# Designing a minibinder for acyl carrier protein

The target is a bacterial acyl carrier protein.

Target sequence: MTALLQEVTLLFREVFNDDELTLHAGTRAADVQGWDSLMHLNLIVALEKRFAIKFTTSEISRLKEDDQNIGTLVALIAAKKGSTR

Starting binder: SLEELISQLKDFIEIAEGAVKATKKVIKSGLSKATKRKKFDMLKAQSDKMDNALIENFAKSKDPEVVKLRERYERLLRELSKLLDELEEQVNN

Here is the predicted structure of the unmutated complex.
């Protein structure tokens, strides 16, 4: 498990208040109990703060889509950290 | 695309509905001022994101379905703003 995936997992546990929550690259939003629309935006705000990044409106909406998973989220975070401004 | 814009707007309407419901819950709760302050800050940050999405993405289209959905979104954001003002008063006295 990559360091970034581990850091994201810890943030998810905090946001969802679930110390036993586990994430894999293939985990989708539908696989995580409690990941509704408000929790989604709460999670986005938390990720932006933790990693000092910004998500666009399109990225926020797409991250819940069926073809997206934790792997695509981690890759997006890494890309944004590497090309900050 | 128009299809993507409508989908995004529907997603943000659901978020706004949830934020209104959550803010009402916090207002009615017996939580401490410190805890309510923390929840206010998070809800305000979410509200700011929803306002930015309106300005940047949803306000420009003249498509009839987008216009109808945008009007609903705007009403939710106005309600949320009033609720956040109320919550802020609870935590600033």
């Amino acid at each position: 498990m990559t360091a970034l995936l581990q850091e994201v997992t810890l943030l998810f546990r905090e946001v969802f208040n679930d110390d036993e929550l586990t994430l894999h690259a293939g985990t989708r939003a539908a696989d995580v109990q409690g990941w509704d629309s408000l929790m989604h935006l709460n999670l986005i705000v938390a990720l932006e703060k933790r990693f000092a990044i910004k998500f666009t409106t399109s990225e926020i909406s797409r991250l819940k889509e069926d073809d997206q998973n934790i792997g695509t989220l981690v890759a997006l975070i890494a890309a944004k950290k590497g090309s900050t401004r | 695309s128009l299809e993507e814009l409508i989908s995004q707007l529907k997603d943000f309407i659901e978020i706004a509905e949830g934020a209104v419901k959550a803010t009402k819950k916090v207002i009615k709760s017996g939580l401490s001022k410190a805890t309510k302050r923390k929840k206010f800050d998070m809800l305000k940050a979410q509200s700011d994101k929803m306002d930015n999405a309106l300005i940047e993405n949803f306000a420009k289209s003249k498509d009839p379905e987008v216009v109808k959905l945008r009007e609903r979104y705007e009403r939710l954001l106005r309600e949320l703003s009033k609720l956040l003002d109320e919550l802020e008063e609870q935590v600033n006295n």

All structures and changes in binding described here come from computation, not measurement.

## D11→N and A19→V

Both changes fall in the binder's first helix, where D11 grazes the target's S61 and A19 grazes its L38. Together they yield a binder predicted to grip the target less firmly than the starting design. The mutant has no reliable placement on the target, so the loss cannot be traced to either change. The starting sequence remains the working design.

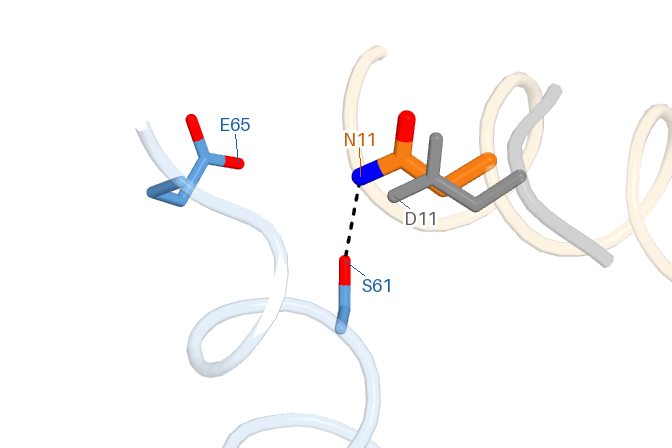
D11→N near the target's S61 and E65, with the old side chain in gray, the new one in orange and target residues in blue. The close-ups each come from a single predicted structure, whose polar contacts are dashed; the discussion ignores those that don't recur across predictions.

## D41→N and K49→R

In the binder's second helix, D41 has no lasting target contact, while K49 lies against the target's L41, V45 and I60 and forms a salt bridge with its E48. Predicted affinity improves, and both changes enter the working design.

The binder's N41 still has no stable partner. R49 keeps the salt bridge, rests against the target's V45 and E48, and adds a hydrogen bond to the backbone of its F55. Elsewhere, the binder's Q8 trades contact with the target's S61 for a hydrogen bond to T57, which the binder's N57 gives up. Arginine's broad guanidinium group can serve several acceptors at once and may explain the gain, though this mutant does not separate the changes.

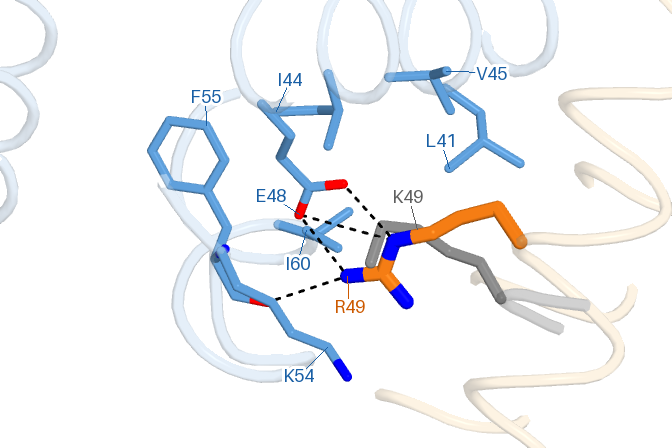
K49→R among the target's L41, V45, E48, F55 and I60.

## Q8→E

Q8, in the first helix, hydrogen-bonds to the target's T57 and sits against T57 and S58. Applied to this binder, Q8→E is predicted to benefit binding, and it is carried forward. E8 makes the same contacts, so they do not explain the gain. A carboxylate may simply accept the threonine's hydrogen bond more strongly than glutamine's amide does.

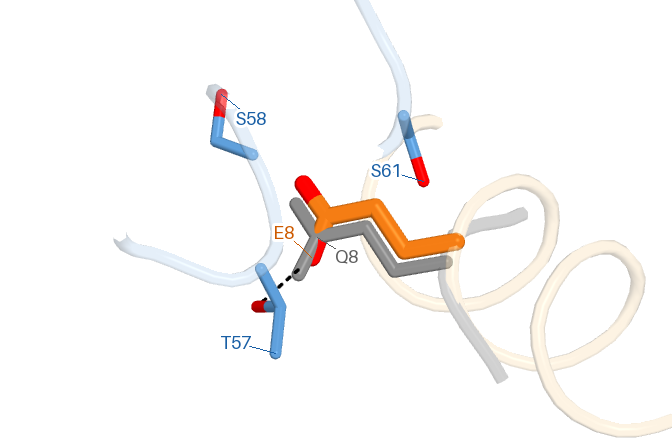
Q8→E beside the target's T57, S58 and S61.

## F58→L

F58, in the second helix, rests on the target's T57. The F58→L mutant is predicted to perform worse than the working design and is dropped. L58 makes no consistent target contact, and a hydrogen bond from the binder's N52 to the target's K54 also disappears. Leucine probably lacks the ring's reach.

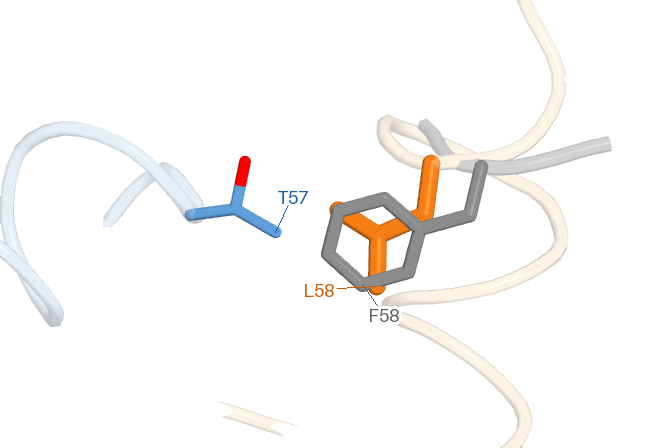
F58→L beside the target's T57.

## F12→W

F12, in the first helix, lies against the target's T57 and I60. Tryptophan here yields a binder expected to grip far less firmly, so F12 stays. The modelled complex is too uncertain to show new contacts. One possibility is that the larger indole does not fit the space that phenylalanine fills.

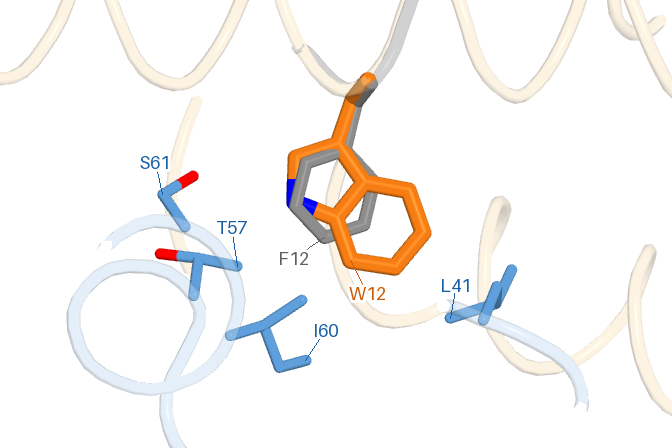
F12→W laid onto the earlier design's pose, with the target's L41, T57, I60 and S61.

## I15→L

One turn along, I15 contacts the target's S37 and L41. With leucine, computed affinity worsens, and the change is set aside.

L15 keeps both partners and also reaches the target's H40, while the binder's D11 and A22 settle against the target's S61 and L38. However, the binder's E14 loses its hydrogen bond and packing with the target's S37. Leucine's different branching may shift the helix enough to trade a useful polar contact for less valuable ones.

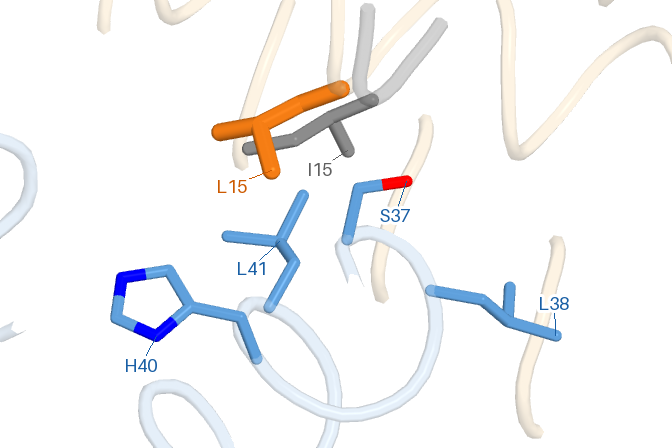
I15→L among the target's S37, L38, H40 and L41.

## E14→S

E14, in the first helix, leans on the target's S37 and hydrogen-bonds to it. E14→S is predicted to be detrimental to binding and is not kept. S14 only brushes S37. Serine can form hydrogen bonds, but it appears too short to make this one.

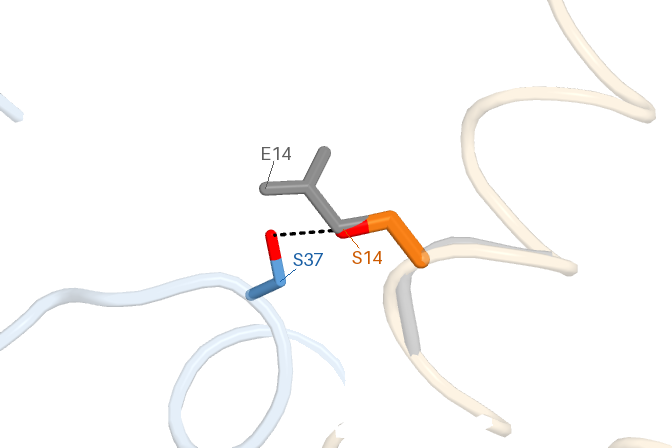
E14→S beside the target's S37.

## R49→F and N57→L

In the second helix, R49 contacts the target's V45, pairs with its E48 and hydrogen-bonds to its F55 backbone, while N57 rests on its T57. This double mutant is predicted to perform far worse than the working design and is discarded. No dependable binding arrangement emerges. Phenylalanine cannot make arginine's polar bonds, but either change could contribute to the loss.

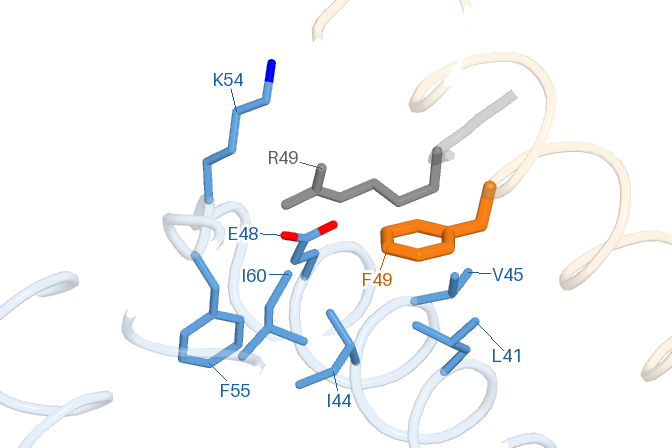
R49→F among the target's L41, V45, E48, F55 and I60.

## R49→K

This change restores lysine at the position that engages the target's V45, E48 and F55, leaving the binder's N41 and E8 in place. It yields a binder predicted to hold the target far less firmly, so arginine stays.

K49 retains the E48 salt bridge and lies against the target's L41 and V45, but the backbone hydrogen bond is gone. The binder's N52 and E56 also lose their hydrogen bond and salt bridge to the target's K54. Positive charge alone seems insufficient: arginine probably secures the target's K54–F55 loop, which supports crediting it for the earlier gain.

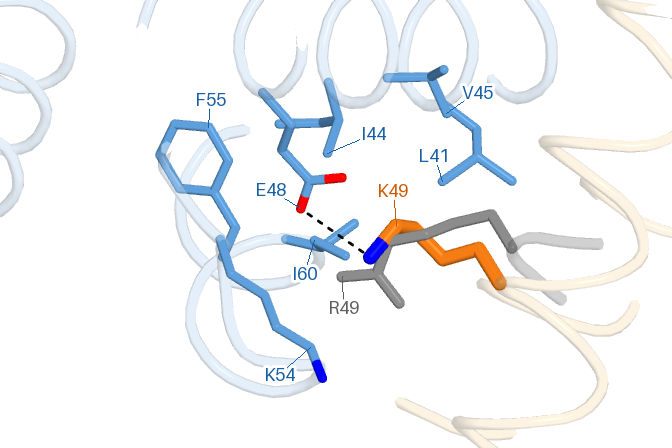
R49→K among the target's L41, V45, E48, K54 and F55.

## R49→F

Phenylalanine now replaces R49, the partner of the target's V45, E48 and F55, with no accompanying change. Modelled affinity worsens sharply, and the working design keeps R49.

F49 spreads across the target's L41, I44, V45, E48 and I60, but makes neither the salt bridge nor the backbone hydrogen bond. The binder's N52 and E56 again release the target's K54. Broad nonpolar packing apparently cannot replace this polar network.

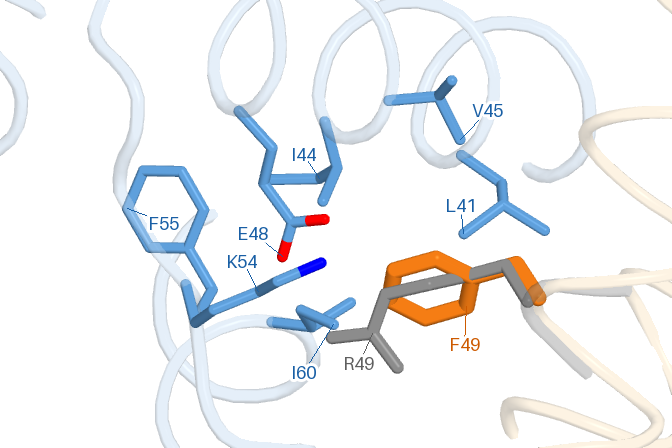
R49→F among the target's L41, I44, V45, E48 and I60.

## A19→I and R49→A

A19 sits at the edge of the target's L38, and R49 bonds to the target's E48 and F55. The pair of changes is predicted to be highly detrimental to binding, and neither is kept. The mutant's position on the target is unresolved. Removing arginine's polar end could be enough, given the single changes at that site, but the share of I19 is unknown.

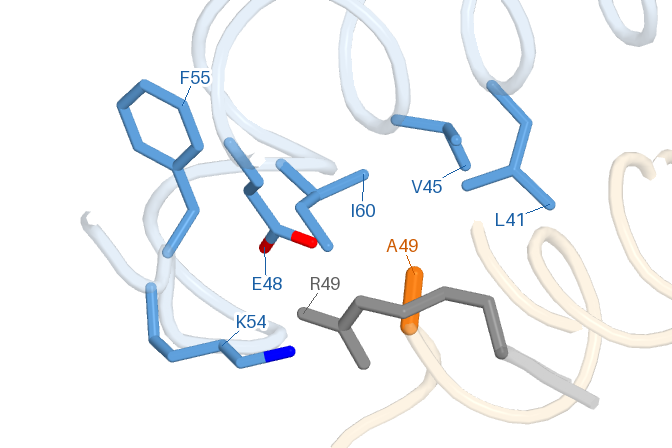
R49→A among the target's L41, V45, E48, F55 and I60.

## A19→L and M42→S

A19 lightly touches the target's L38, and M42, in the second helix, lies against the target's N42. This mutant is expected to perform worse than the working design and is dropped.

L19 now packs against the target's L38 and S42 hydrogen-bonds to its N42, while the binder's N52 loses its bond to the target's K54. The new contacts may not make up for that bond or for methionine's bulk, but the two changes cannot be judged separately.

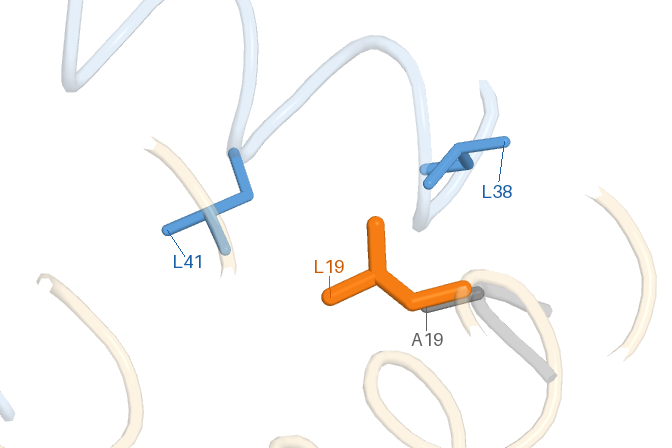
A19→L beside the target's L38 and L41.

## D11→N

In the working design, D11 hydrogen-bonds to the target's S61. Asparagine alone yields a binder predicted to grip much less firmly, so D11 stays.

N11 preserves that hydrogen bond, although the link between the binder's N52 and the target's K54 is lost. The side chains are similar in shape, so charge is the likely difference: aspartate may accept the bond more strongly and attract the target's nearby K64.

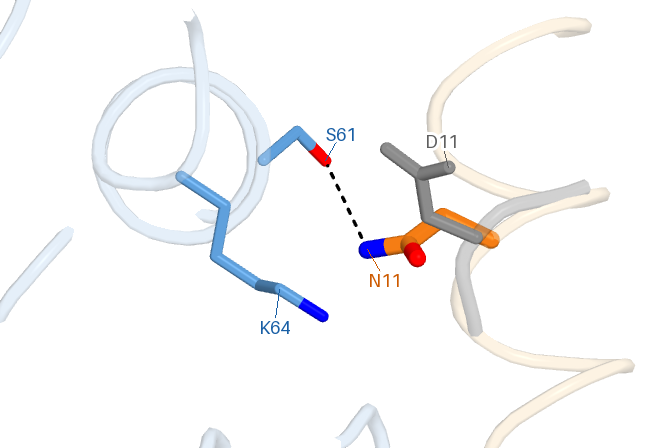
D11→N beside the target's S61 and K64.

## I15→V and R49→H

I15 covers the target's S37 and L41, while R49 engages its V45, E48 and F55. Predicted affinity falls steeply, and both changes are discarded. No trustworthy complex is available to inspect. Valine offers less nonpolar surface, and histidine is shorter than arginine and mostly uncharged, so either could matter.

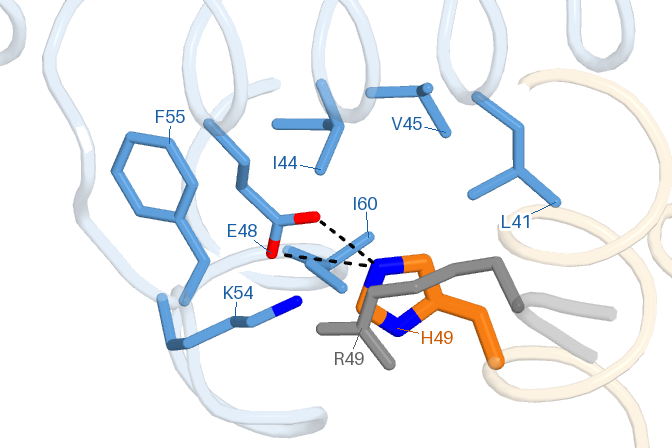
R49→H among the target's L41, V45, E48, F55 and I60.

## E8→A

E8 hydrogen-bonds to the target's T57 and lies against T57 and S58. E8→A is predicted to be strongly detrimental to binding and is not adopted. A8 still touches T57 but loses the hydrogen bond and the S58 contact. This hydroxyl-rich patch seems to need a polar partner.

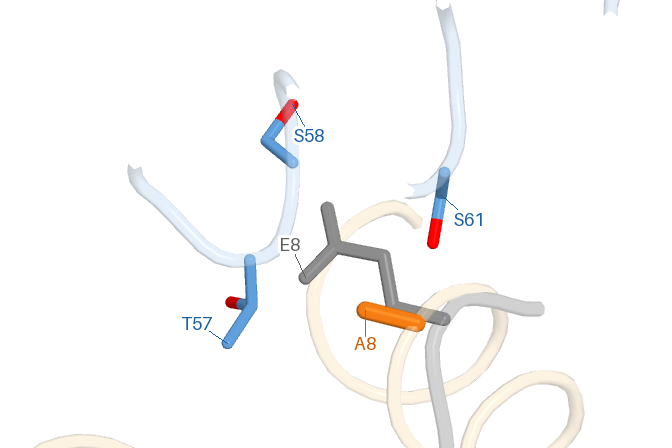
E8→A beside the target's T57, S58 and S61.

## E8→D and N57→Q

Both binder residues meet the target's T57, E8 through a hydrogen bond and packing, N57 through packing alone. The mutant is predicted to perform far worse than the working design, which stays as it is.

D8 merely skims the target's T57, S58 and S61, while Q57 still rests on T57. The binder's R49 gains packing on the target's E48, and its N52 loses the bond to the target's K54. The missing hydrogen bond at position 8 is a plausible cause, though Q57 may contribute.

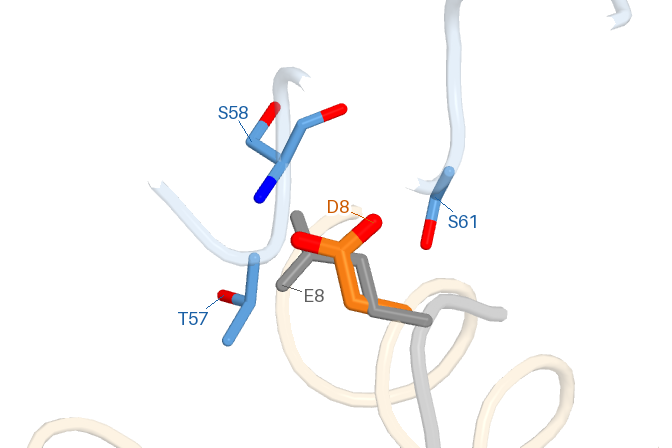
E8→D beside the target's T57, S58 and S61.

## Q46→V

Q46, in the second helix, lies against the target's L38, L41 and N42. Valine yields a binder predicted to grip far more firmly, and this mutant becomes the working design.

V46 touches the same target residues, and the binder's F12 now also reaches the target's L41. A compact nonpolar side chain probably suits the leucines better than glutamine, whose amide is costly to bury, and may let the surfaces sit closer.

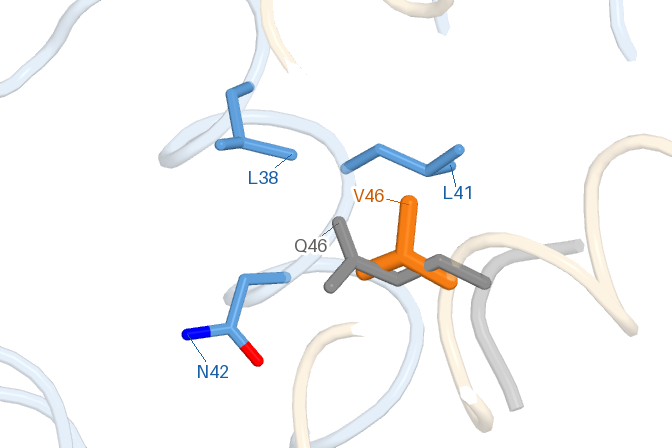
Q46→V among the target's L38, L41 and N42.

## E8→N

With V46 in place, E8 still hydrogen-bonds to the target's T57 and contacts its S58. With asparagine, predicted affinity is roughly maintained, and the working design keeps E8.

N8 hydrogen-bonds to the target's S58 and S61 instead, and the binder's E4 gains a bond to S58. These likely compensate for the lost T57 bond, suggesting that position 8 needs well-placed hydrogen bonds more than a particular length or charge.

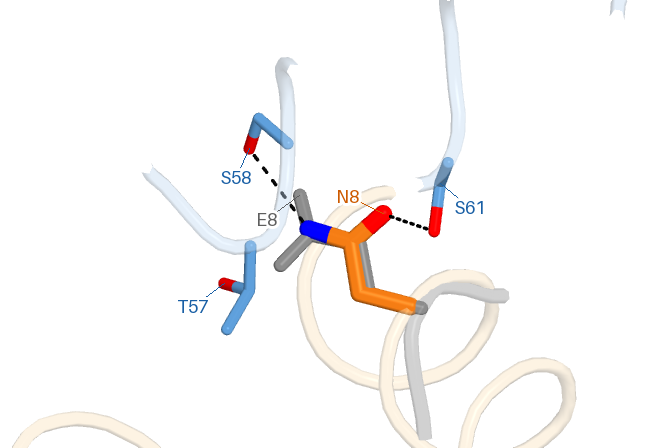
E8→N beside the target's T57, S58 and S61.

## M42→I and A53→R

In the second helix, M42 rests on the target's N42 and A53 just reaches its T57. Together, the changes are predicted to be very detrimental to binding, and neither is kept. The binder finds no convincing placement. A long arginine could crowd the area around T57, or branched isoleucine could fit poorly, but the cause is unresolved.

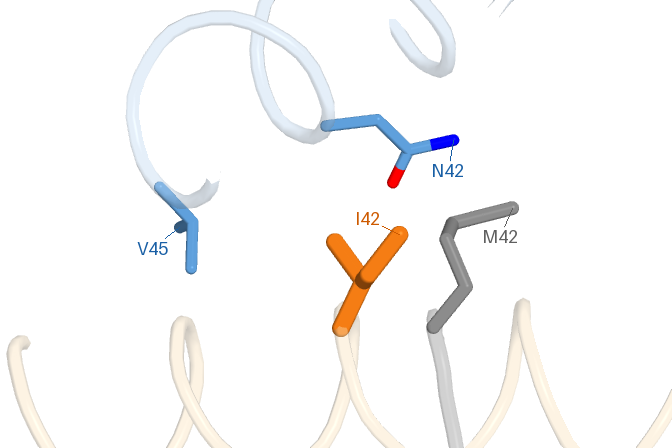
M42→I beside the target's N42 and V45.

## The final design

The best design carries Q8→E, D41→N, Q46→V and K49→R. It is predicted to bind far better than the starting design, and its interface is modelled with confidence.

Final binder: SLEELISELKDFIEIAEGAVKATKKVIKSGLSKATKRKKFNMLKAVSDRMDNALIENFAKSKDPEVVKLRERYERLLRELSKLLDELEEQVNN

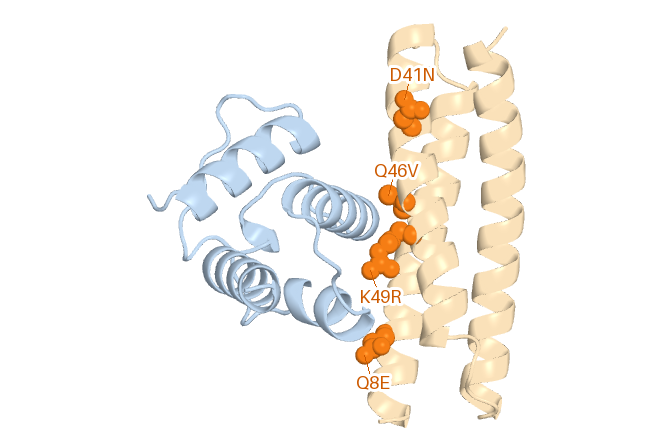
The final complex, with the target in pale blue, the binder in pale orange and the side chains that differ from the start as orange spheres.

## What this target wants

The predictions favor a closely fitted nonpolar core around the target's L41, supplied by the binder's F12, I15, V46 and M50. Compact valine suits position 46, facing the target's L38, L41 and N42. Phenylalanine is preferred to tryptophan at 12 and to leucine at 58, both against the target's T57, and isoleucine is preferred to leucine at 15.

Around that core, the predictions favor specific polar partners. Position 49 calls for arginine, which reaches both the target's E48 and its F55 backbone. Position 11 favors aspartate near the target's S61 and K64, and position 14 favors glutamate, long enough to bond to its S37. Position 8 takes glutamate or asparagine, each able to hydrogen-bond to the target's T57, S58 and S61 patch.

The changes to avoid, by these predictions, are those that strip away these hydrogen bonds, neutralize D11, enlarge F12 or exchange arginine's polar network for extra packing. Added contacts alone are a poor guide, since several mutants gain them and are still predicted to bind more weakly.